# Recognition of a Flammeovirgaceae arsenate reductase by a minibinder

The target was arsenate reductase from Flammeovirgaceae.

Target sequence: MHKIGDPSTIELYVRKDEYKDKQTIALAKSLGRNVHVHDIGTDAFTKTIWKDILKKLNLTPKELMNKANPYYQKNIRGKDFDSEGWLDVLMHHPFLIKAPIAVWKNKVKLLNSPQDLLKI

Starting binder sequence: SDEEFLKLLKIFSKVKGKEDTGLLIDVIIGVLKGLASPEQQEELKKLFKELANAPPEEKQKIIDKILKIYKKIKAEN

In silico complex, binder last:
């Protein structure tokens, strides 16, 4: 297990089958970082991990969801929960989590494009 | 932006690996979408492929060609 905050290691939360996420992994490797990949689609995550990511992004769980996804529009849109309730929604629907997310030197960034890695 | 393109060019010039090459070329060309014509994009893709396969002593000549095209793209926008 690598050390948290290791300046040579970048952690990427991705969907491995998405082309832009593959590009993000490739760019991270080319930067000379040790790349630790977490697949949002297949890996198990704790609430604690997502709470930490959300805090560092300064986002609510609702804000981290892909609202354009048809499932969100059909089944979640218009419902109201408290903060813990929205976190539960996120955890039960990991396919709604926006990706890729980069973690480096205890900083977290939600990437809109692969080249956003250069801004961490 | 200029900073992103130049940084990516520098990173790409040091890259090794067949699979990563194509993904990285698409990242770099993606930075120029909306600015570069399709013809300029194809010319740059060919030069990036050439750069990836060039021995170290030949890389700077190819980088200079890439930079010339990039400067033209900027002047046109």
């Amino acid at each position: 297990m690598h050390k948290i905050g290791d300046p040579s290691t970048i952690e990427l939360y991705v969907r491995k089958d998405e082309y832009k996420d593959k590009q993000t992994i490739a760019l991270a490797k080319s930067l000379g970082r040790n790349v630790h990949v977490h697949d949002i689609g297949t890996d198990a995550f704790t609430k604690t991990i997502w709470k930490d990511i959300l805090k560092k992004l300064n986002l609510t769980p609702k804000e981290l969801m892909n609202k354009a996804n048809p499932y969100y529009q059909k089944n979640i849109r218009g419902k109201d929960f408290d903060s813990e309730g929205w976190l539960d929604v996120l955890m039960h629907h990991p396919f709604l989590i926006k990706a890729p997310i980069a973690v480096w030197k205890n900083k977290v960034k939600l990437l809109n494009s692969p080249q956003d890695l250069l801004k961490i | 932006s200029d900073e992103e393109f130049l940084k990516l060019l520098k990173i790409f010039s040091k890259v090794k690996g067949k699979e990563d090459t194509g993904l990285l070329i698409d990242v770099i060309i993606g930075v120029l979408k909306g600015l570069a014509s399709p013809e300029q994009q194809e010319e740059l893709k060919k030069l990036f492929k050439e750069l990836a396969n060039a021995p170290p002593e030949e890389k700077q000549k190819i980088i200079d060609k890439i930079l010339k095209i990039y400067k033209k793209i900027k002047a046109e926008n």

All structures and binding outcomes described here were computed, and none was measured in an assay.

## 1. Positions 8 and 23

Mutating the binder's leucine 8 to lysine and leucine 23 to isoleucine was predicted to destabilize the complex greatly. In the parent sequence, Leu8 (helix 1) lay against target Leu27 and Leu118, and Leu23 (helix 2) against target Tyr19, Lys22, Gln23 and Ala26. The variant could not be placed reliably. A charge among leucines was a plausible cause, though neither mutation was tested alone.

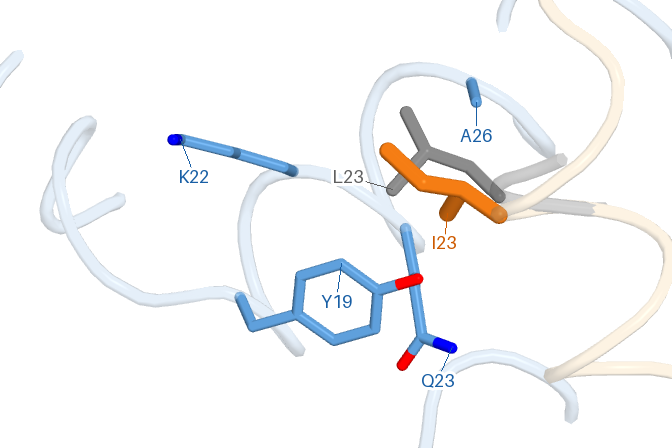
Leucine 23 to isoleucine, overlaid on the parent pose, with the old side chain gray, the new one orange, and target Tyr19, Lys22, Gln23 and Ala26 blue. In every panel, a dashed line is a polar contact in that particular model; the text follows the consensus of the predictions, so the two can differ.

## 2. Positions 4 and 7

With glutamate 4 changed to aspartate and lysine 7 to glutamine, predicted recognition was better. Both helix 1 residues still touched target Leu118. The shorter Asp4 kept the salt bridge to target Lys119 without Glu4's closeness to target Asp116, perhaps easing repulsion. Both mutations entered the parent sequence.

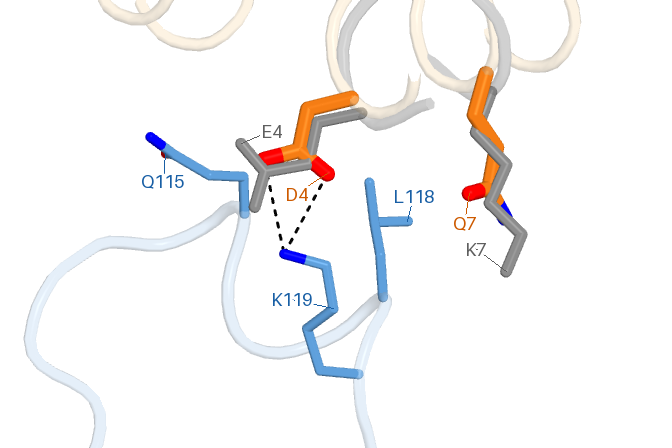
Glutamate 4 to aspartate and lysine 7 to glutamine, with target Gln115, Leu118 and Lys119.

## 3. Positions 22 and 23

Bearing glycine 22 to leucine and leucine 23 to histidine, the binder was expected to bind much less strongly than the parent sequence. Leu22, like glycine, only grazed target Tyr19. Binder His23 and its neighbor Leu24 both lacked the earlier contact with target Ala26, suggesting that a flat, polar ring fitted this patch poorly.

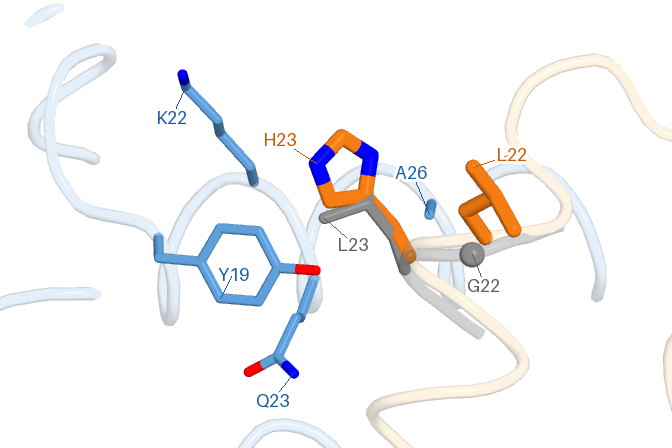
Glycine 22 to leucine and leucine 23 to histidine, with target Tyr19, Lys22, Gln23 and Ala26.

## 4. Positions 8 and 23

Leucine 8 to asparagine with leucine 23 to isoleucine gave a far looser predicted binder, for which no dependable pose emerged. Asparagine carries no charge, but its polar amide would be a poor partner for target Leu27 and Leu118. Isoleucine's different branching may also have mattered.

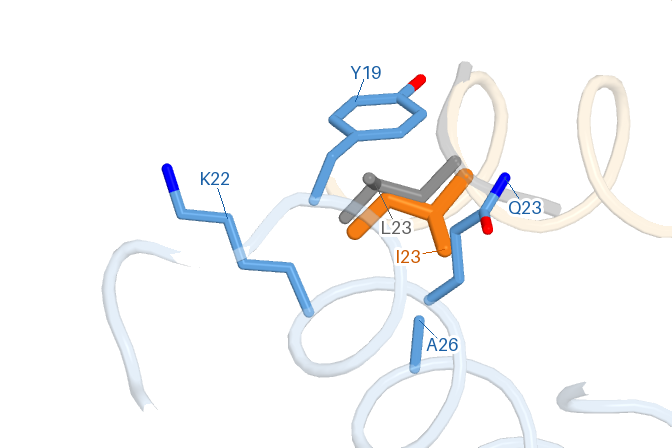
Leucine 23 to isoleucine, overlaid on the parent pose, with target Tyr19, Lys22, Gln23 and Ala26.

## 5. Positions 22 and 23

For glycine 22 to glutamine and leucine 23 to histidine, computed affinity decreased sharply. Gln22 hardly reached target Tyr19, and binder residues 23 and 24 again lost target Ala26. The same pattern with either a polar or a nonpolar residue 22 pointed toward the histidine.

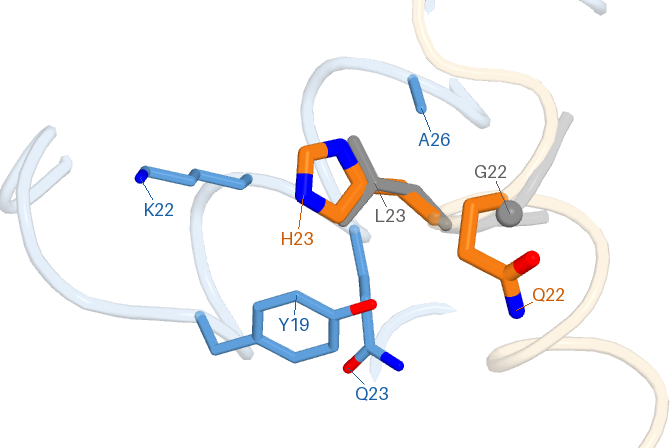
Glycine 22 to glutamine and leucine 23 to histidine, with target Tyr19, Lys22, Gln23 and Ala26.

## 6. Positions 7 and 24

Returning glutamine 7 to lysine and mutating leucine 24 to threonine strongly destabilized the modelled complex. Lys7 kept contact with target Leu118. Leu24 had covered target Ala26, Leu27 and Ser30, whereas Thr24 only hydrogen-bonded to Ser30. Binder Ile11 and Asp26 also lost their packing against target Ser30 and Tyr19, respectively. The hydrogen bond apparently could not replace the nonpolar contact.

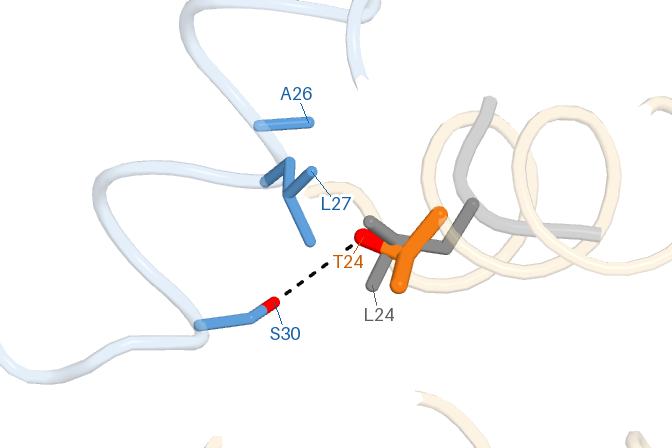
Leucine 24 to threonine, with target Ala26, Leu27 and Ser30.

## 7. Positions 23 and 26

In the design with leucine 23 to histidine and aspartate 26 to arginine, predicted recognition was much poorer, and the pose was uncertain. Binder Asp26 had rested against target Tyr19 and hydrogen-bonded to it. Replacing this short acceptor with a long, cationic donor may have compounded the histidine's effect.

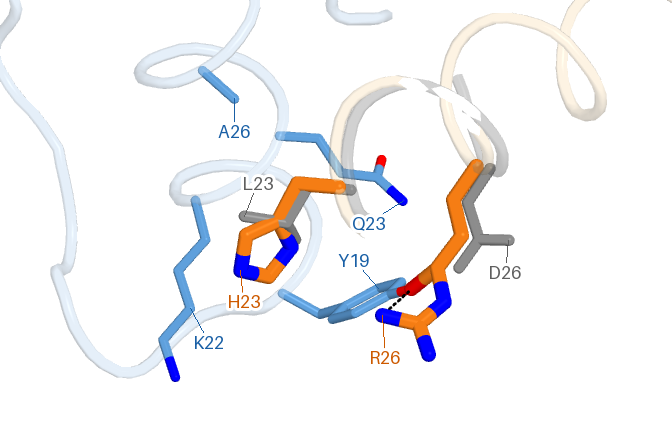
Leucine 23 to histidine and aspartate 26 to arginine, with target Tyr19, Lys22, Gln23 and Ala26.

## 8. Positions 15 and 31

Carrying valine 15 to tryptophan and valine 31 to leucine, the binder was predicted to bind less strongly. Loop residue Val15 had only brushed target Ser30, whereas tryptophan lay against Lys29 and Ser30. Leu31 still met target Gln115, with which binder Val27 gained packing and a backbone hydrogen bond. However, binder Leu8 lost target Leu27, so gains at the edges may have cost central packing.

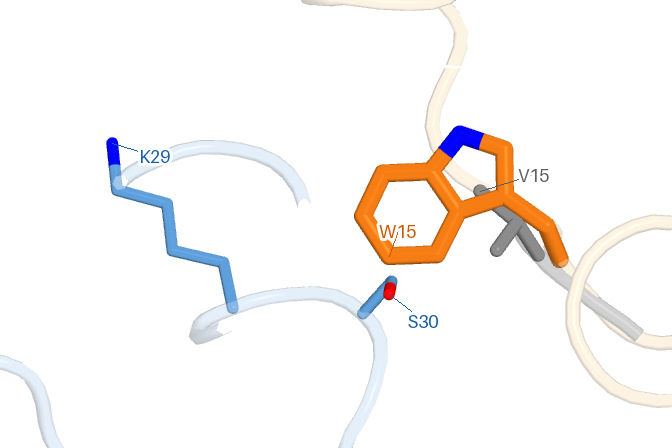
Valine 15 to tryptophan, with target Lys29 and Ser30.

## 9. Positions 7 and 24

Glutamine 7 to tyrosine with leucine 24 to tyrosine produced a much looser predicted binder that lacked a credible pose. A rigid ring may have been too bulky for Leu24's place against target Ala26, Leu27 and Ser30, although Tyr7, replacing a contact with target Leu118, could have contributed.

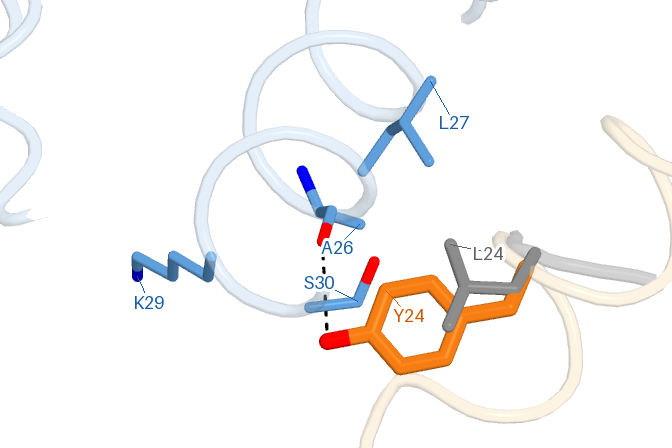
Leucine 24 to tyrosine, with target Ala26, Leu27, Lys29 and Ser30.

## 10. Positions 8 and 24

For leucine 8 to phenylalanine and leucine 24 to glutamine, expected affinity fell steeply, and no arrangement was convincing. Both leucines had touched target Leu27, so making one bulkier and the other polar probably disrupted a shared hydrophobic cluster.

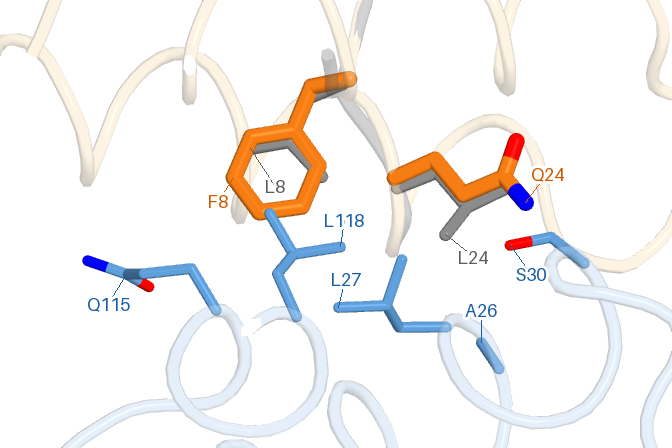
Leucine 8 to phenylalanine and leucine 24 to glutamine, overlaid on the parent pose, with target Ala26, Leu27, Ser30, Gln115 and Leu118.

## 11. Positions 24 and 31

Leucine 24 to lysine and valine 31 to isoleucine were together predicted to destabilize the complex severely. Lys24 kept target Ala26 and hydrogen-bonded to Ser30, but gave up Leu27. Ile31 stayed against target Gln115, and the backbone of binder Leu23 gained a hydrogen bond to target Gln23. As with threonine, polar bonds seemed a poor exchange for covering Leu27.

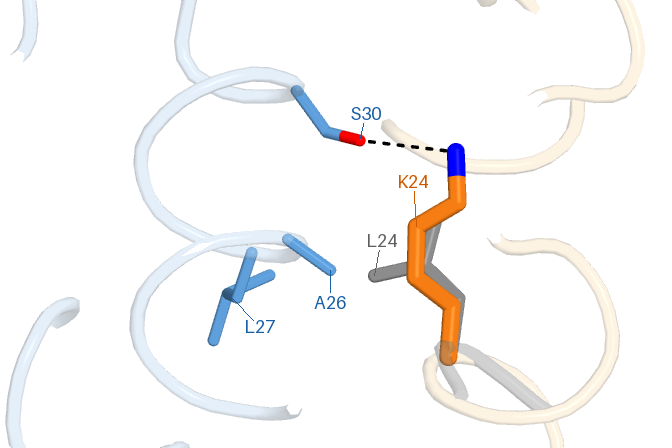
Leucine 24 to lysine, with target Ala26, Leu27 and Ser30.

## 12. Positions 4 and 23

With aspartate 4 changed to asparagine and leucine 23 to alanine, modelled recognition was far poorer. Neutral Asn4 still touched target Leu118 but forfeited the salt bridge to Lys119. The small Ala23 reached only target Gln23, and binder Leu24 lost target Ala26. Either the missing charge or the missing bulk could have been responsible.

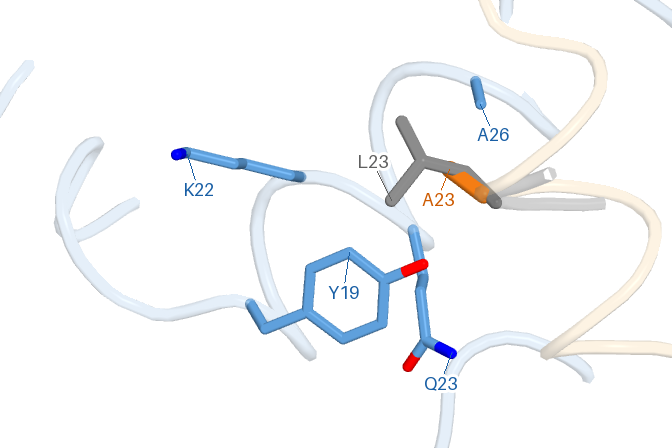
Leucine 23 to alanine, with target Tyr19, Lys22, Gln23 and Ala26.

## 13. Positions 8 and 27

Bearing leucine 8 to phenylalanine and valine 27 to methionine, the binder was expected to bind much more weakly. Met27 kept valine's contacts with target Gln23 and Pro114 and added Leu27, while binder Leu23 gained a backbone hydrogen bond to Gln23. Yet Phe8 made no consistent contact, and binder Asp4 lost target Leu118, suggesting that helix 1 was less well seated.

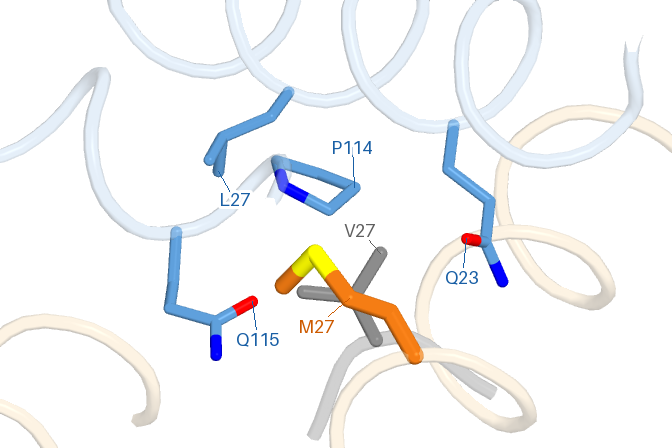
Valine 27 to methionine, with target Gln23, Leu27, Pro114 and Gln115.

## 14. Positions 8 and 23

Leucine 8 to glutamate with leucine 23 to isoleucine yielded a far looser predicted binder with no trustworthy pose. A carboxylate would be costly to bury against target Leu27 and Leu118. However, isoleucine 23 accompanied every polar replacement of Leu8, so their effects could not be separated.

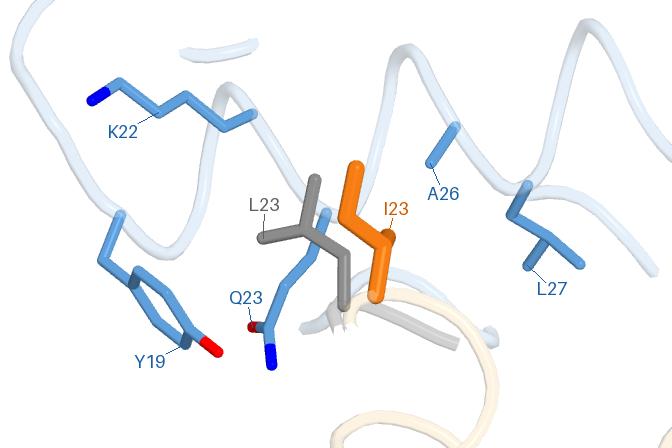
Leucine 23 to isoleucine, overlaid on the parent pose, with target Tyr19, Lys22, Gln23, Ala26 and Leu27.

## 15. Positions 4 and 31

For aspartate 4 to arginine and valine 31 to leucine, computed affinity decreased greatly. Arg4 touched target Leu118 and Lys119, but put a positive charge beside that lysine in place of the salt bridge. Leu31 stayed on target Gln115, and binder Val27 again gained packing and a backbone hydrogen bond there. Charge repulsion was the likelier cause.

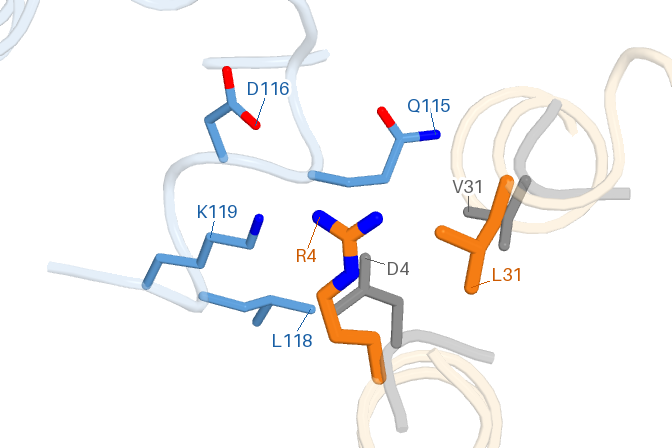
Aspartate 4 to arginine and valine 31 to leucine, with target Gln115, Asp116, Leu118 and Lys119.

## 16. Positions 20 and 48

Aspartate 20 to tyrosine and phenylalanine 48 to leucine were predicted to stabilize the complex. Loop residue Asp20 had touched only target Ala26. Tyr20 kept that contact and both lay against and hydrogen-bonded to target Lys29, as suits a ring bearing a hydroxyl. Residue 48, in helix 3, had no lasting target contact before or after, though an indirect effect remained possible. Both mutations were kept.

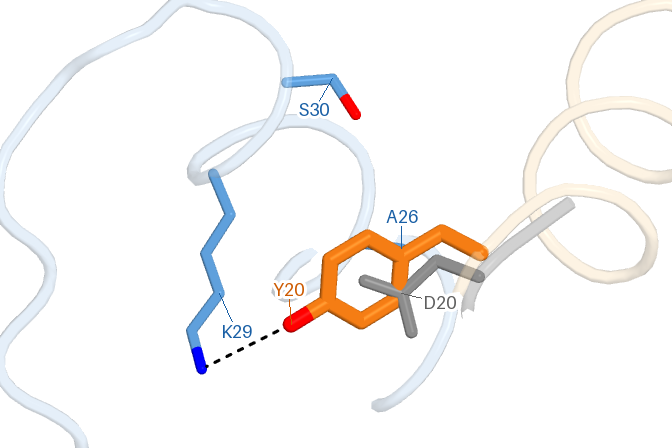
Aspartate 20 to tyrosine, with target Ala26, Lys29 and Ser30.

## What the predictions favored

Design 16 was the best overall, carrying Asp4, Gln7, Tyr20 and Leu48, and its interface was predicted with confidence.

Final binder sequence: SDEDFLQLLKIFSKVKGKEYTGLLIDVIIGVLKGLASPEQQEELKKLLKELANAPPEEKQKIIDKILKIYKKIKAEN

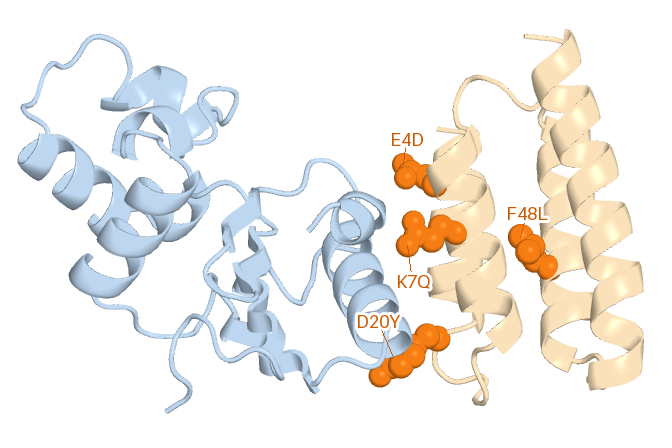
The final complex, with the target pale blue, the binder pale orange and side chains that differ from the start as orange spheres.

The predictions favored a conserved aliphatic center: binder Leu8 against target Leu27 and Leu118, Leu23 across target Tyr19, Lys22, Gln23 and Ala26, and Leu24 over target Ala26, Leu27 and Ser30. Binder Ile11, Val27 and Val31 extended the packing to target Leu31, Pro114 and Gln115, respectively.

Around this center, the favored binder offered a short acid at position 4 for target Lys119, glutamine at 7 beside target Leu118, tyrosine at 20 for target Lys29, and aspartate at 26 for target Tyr19. Because mutations came in pairs, these individual preferences remained inferences. The predictions argued against polar, smaller or aromatic replacements for the central leucines, against removing or reversing the negative charge facing Lys119, and against gaining hydrogen bonds or peripheral contacts at the expense of covering target Ala26 and Leu27.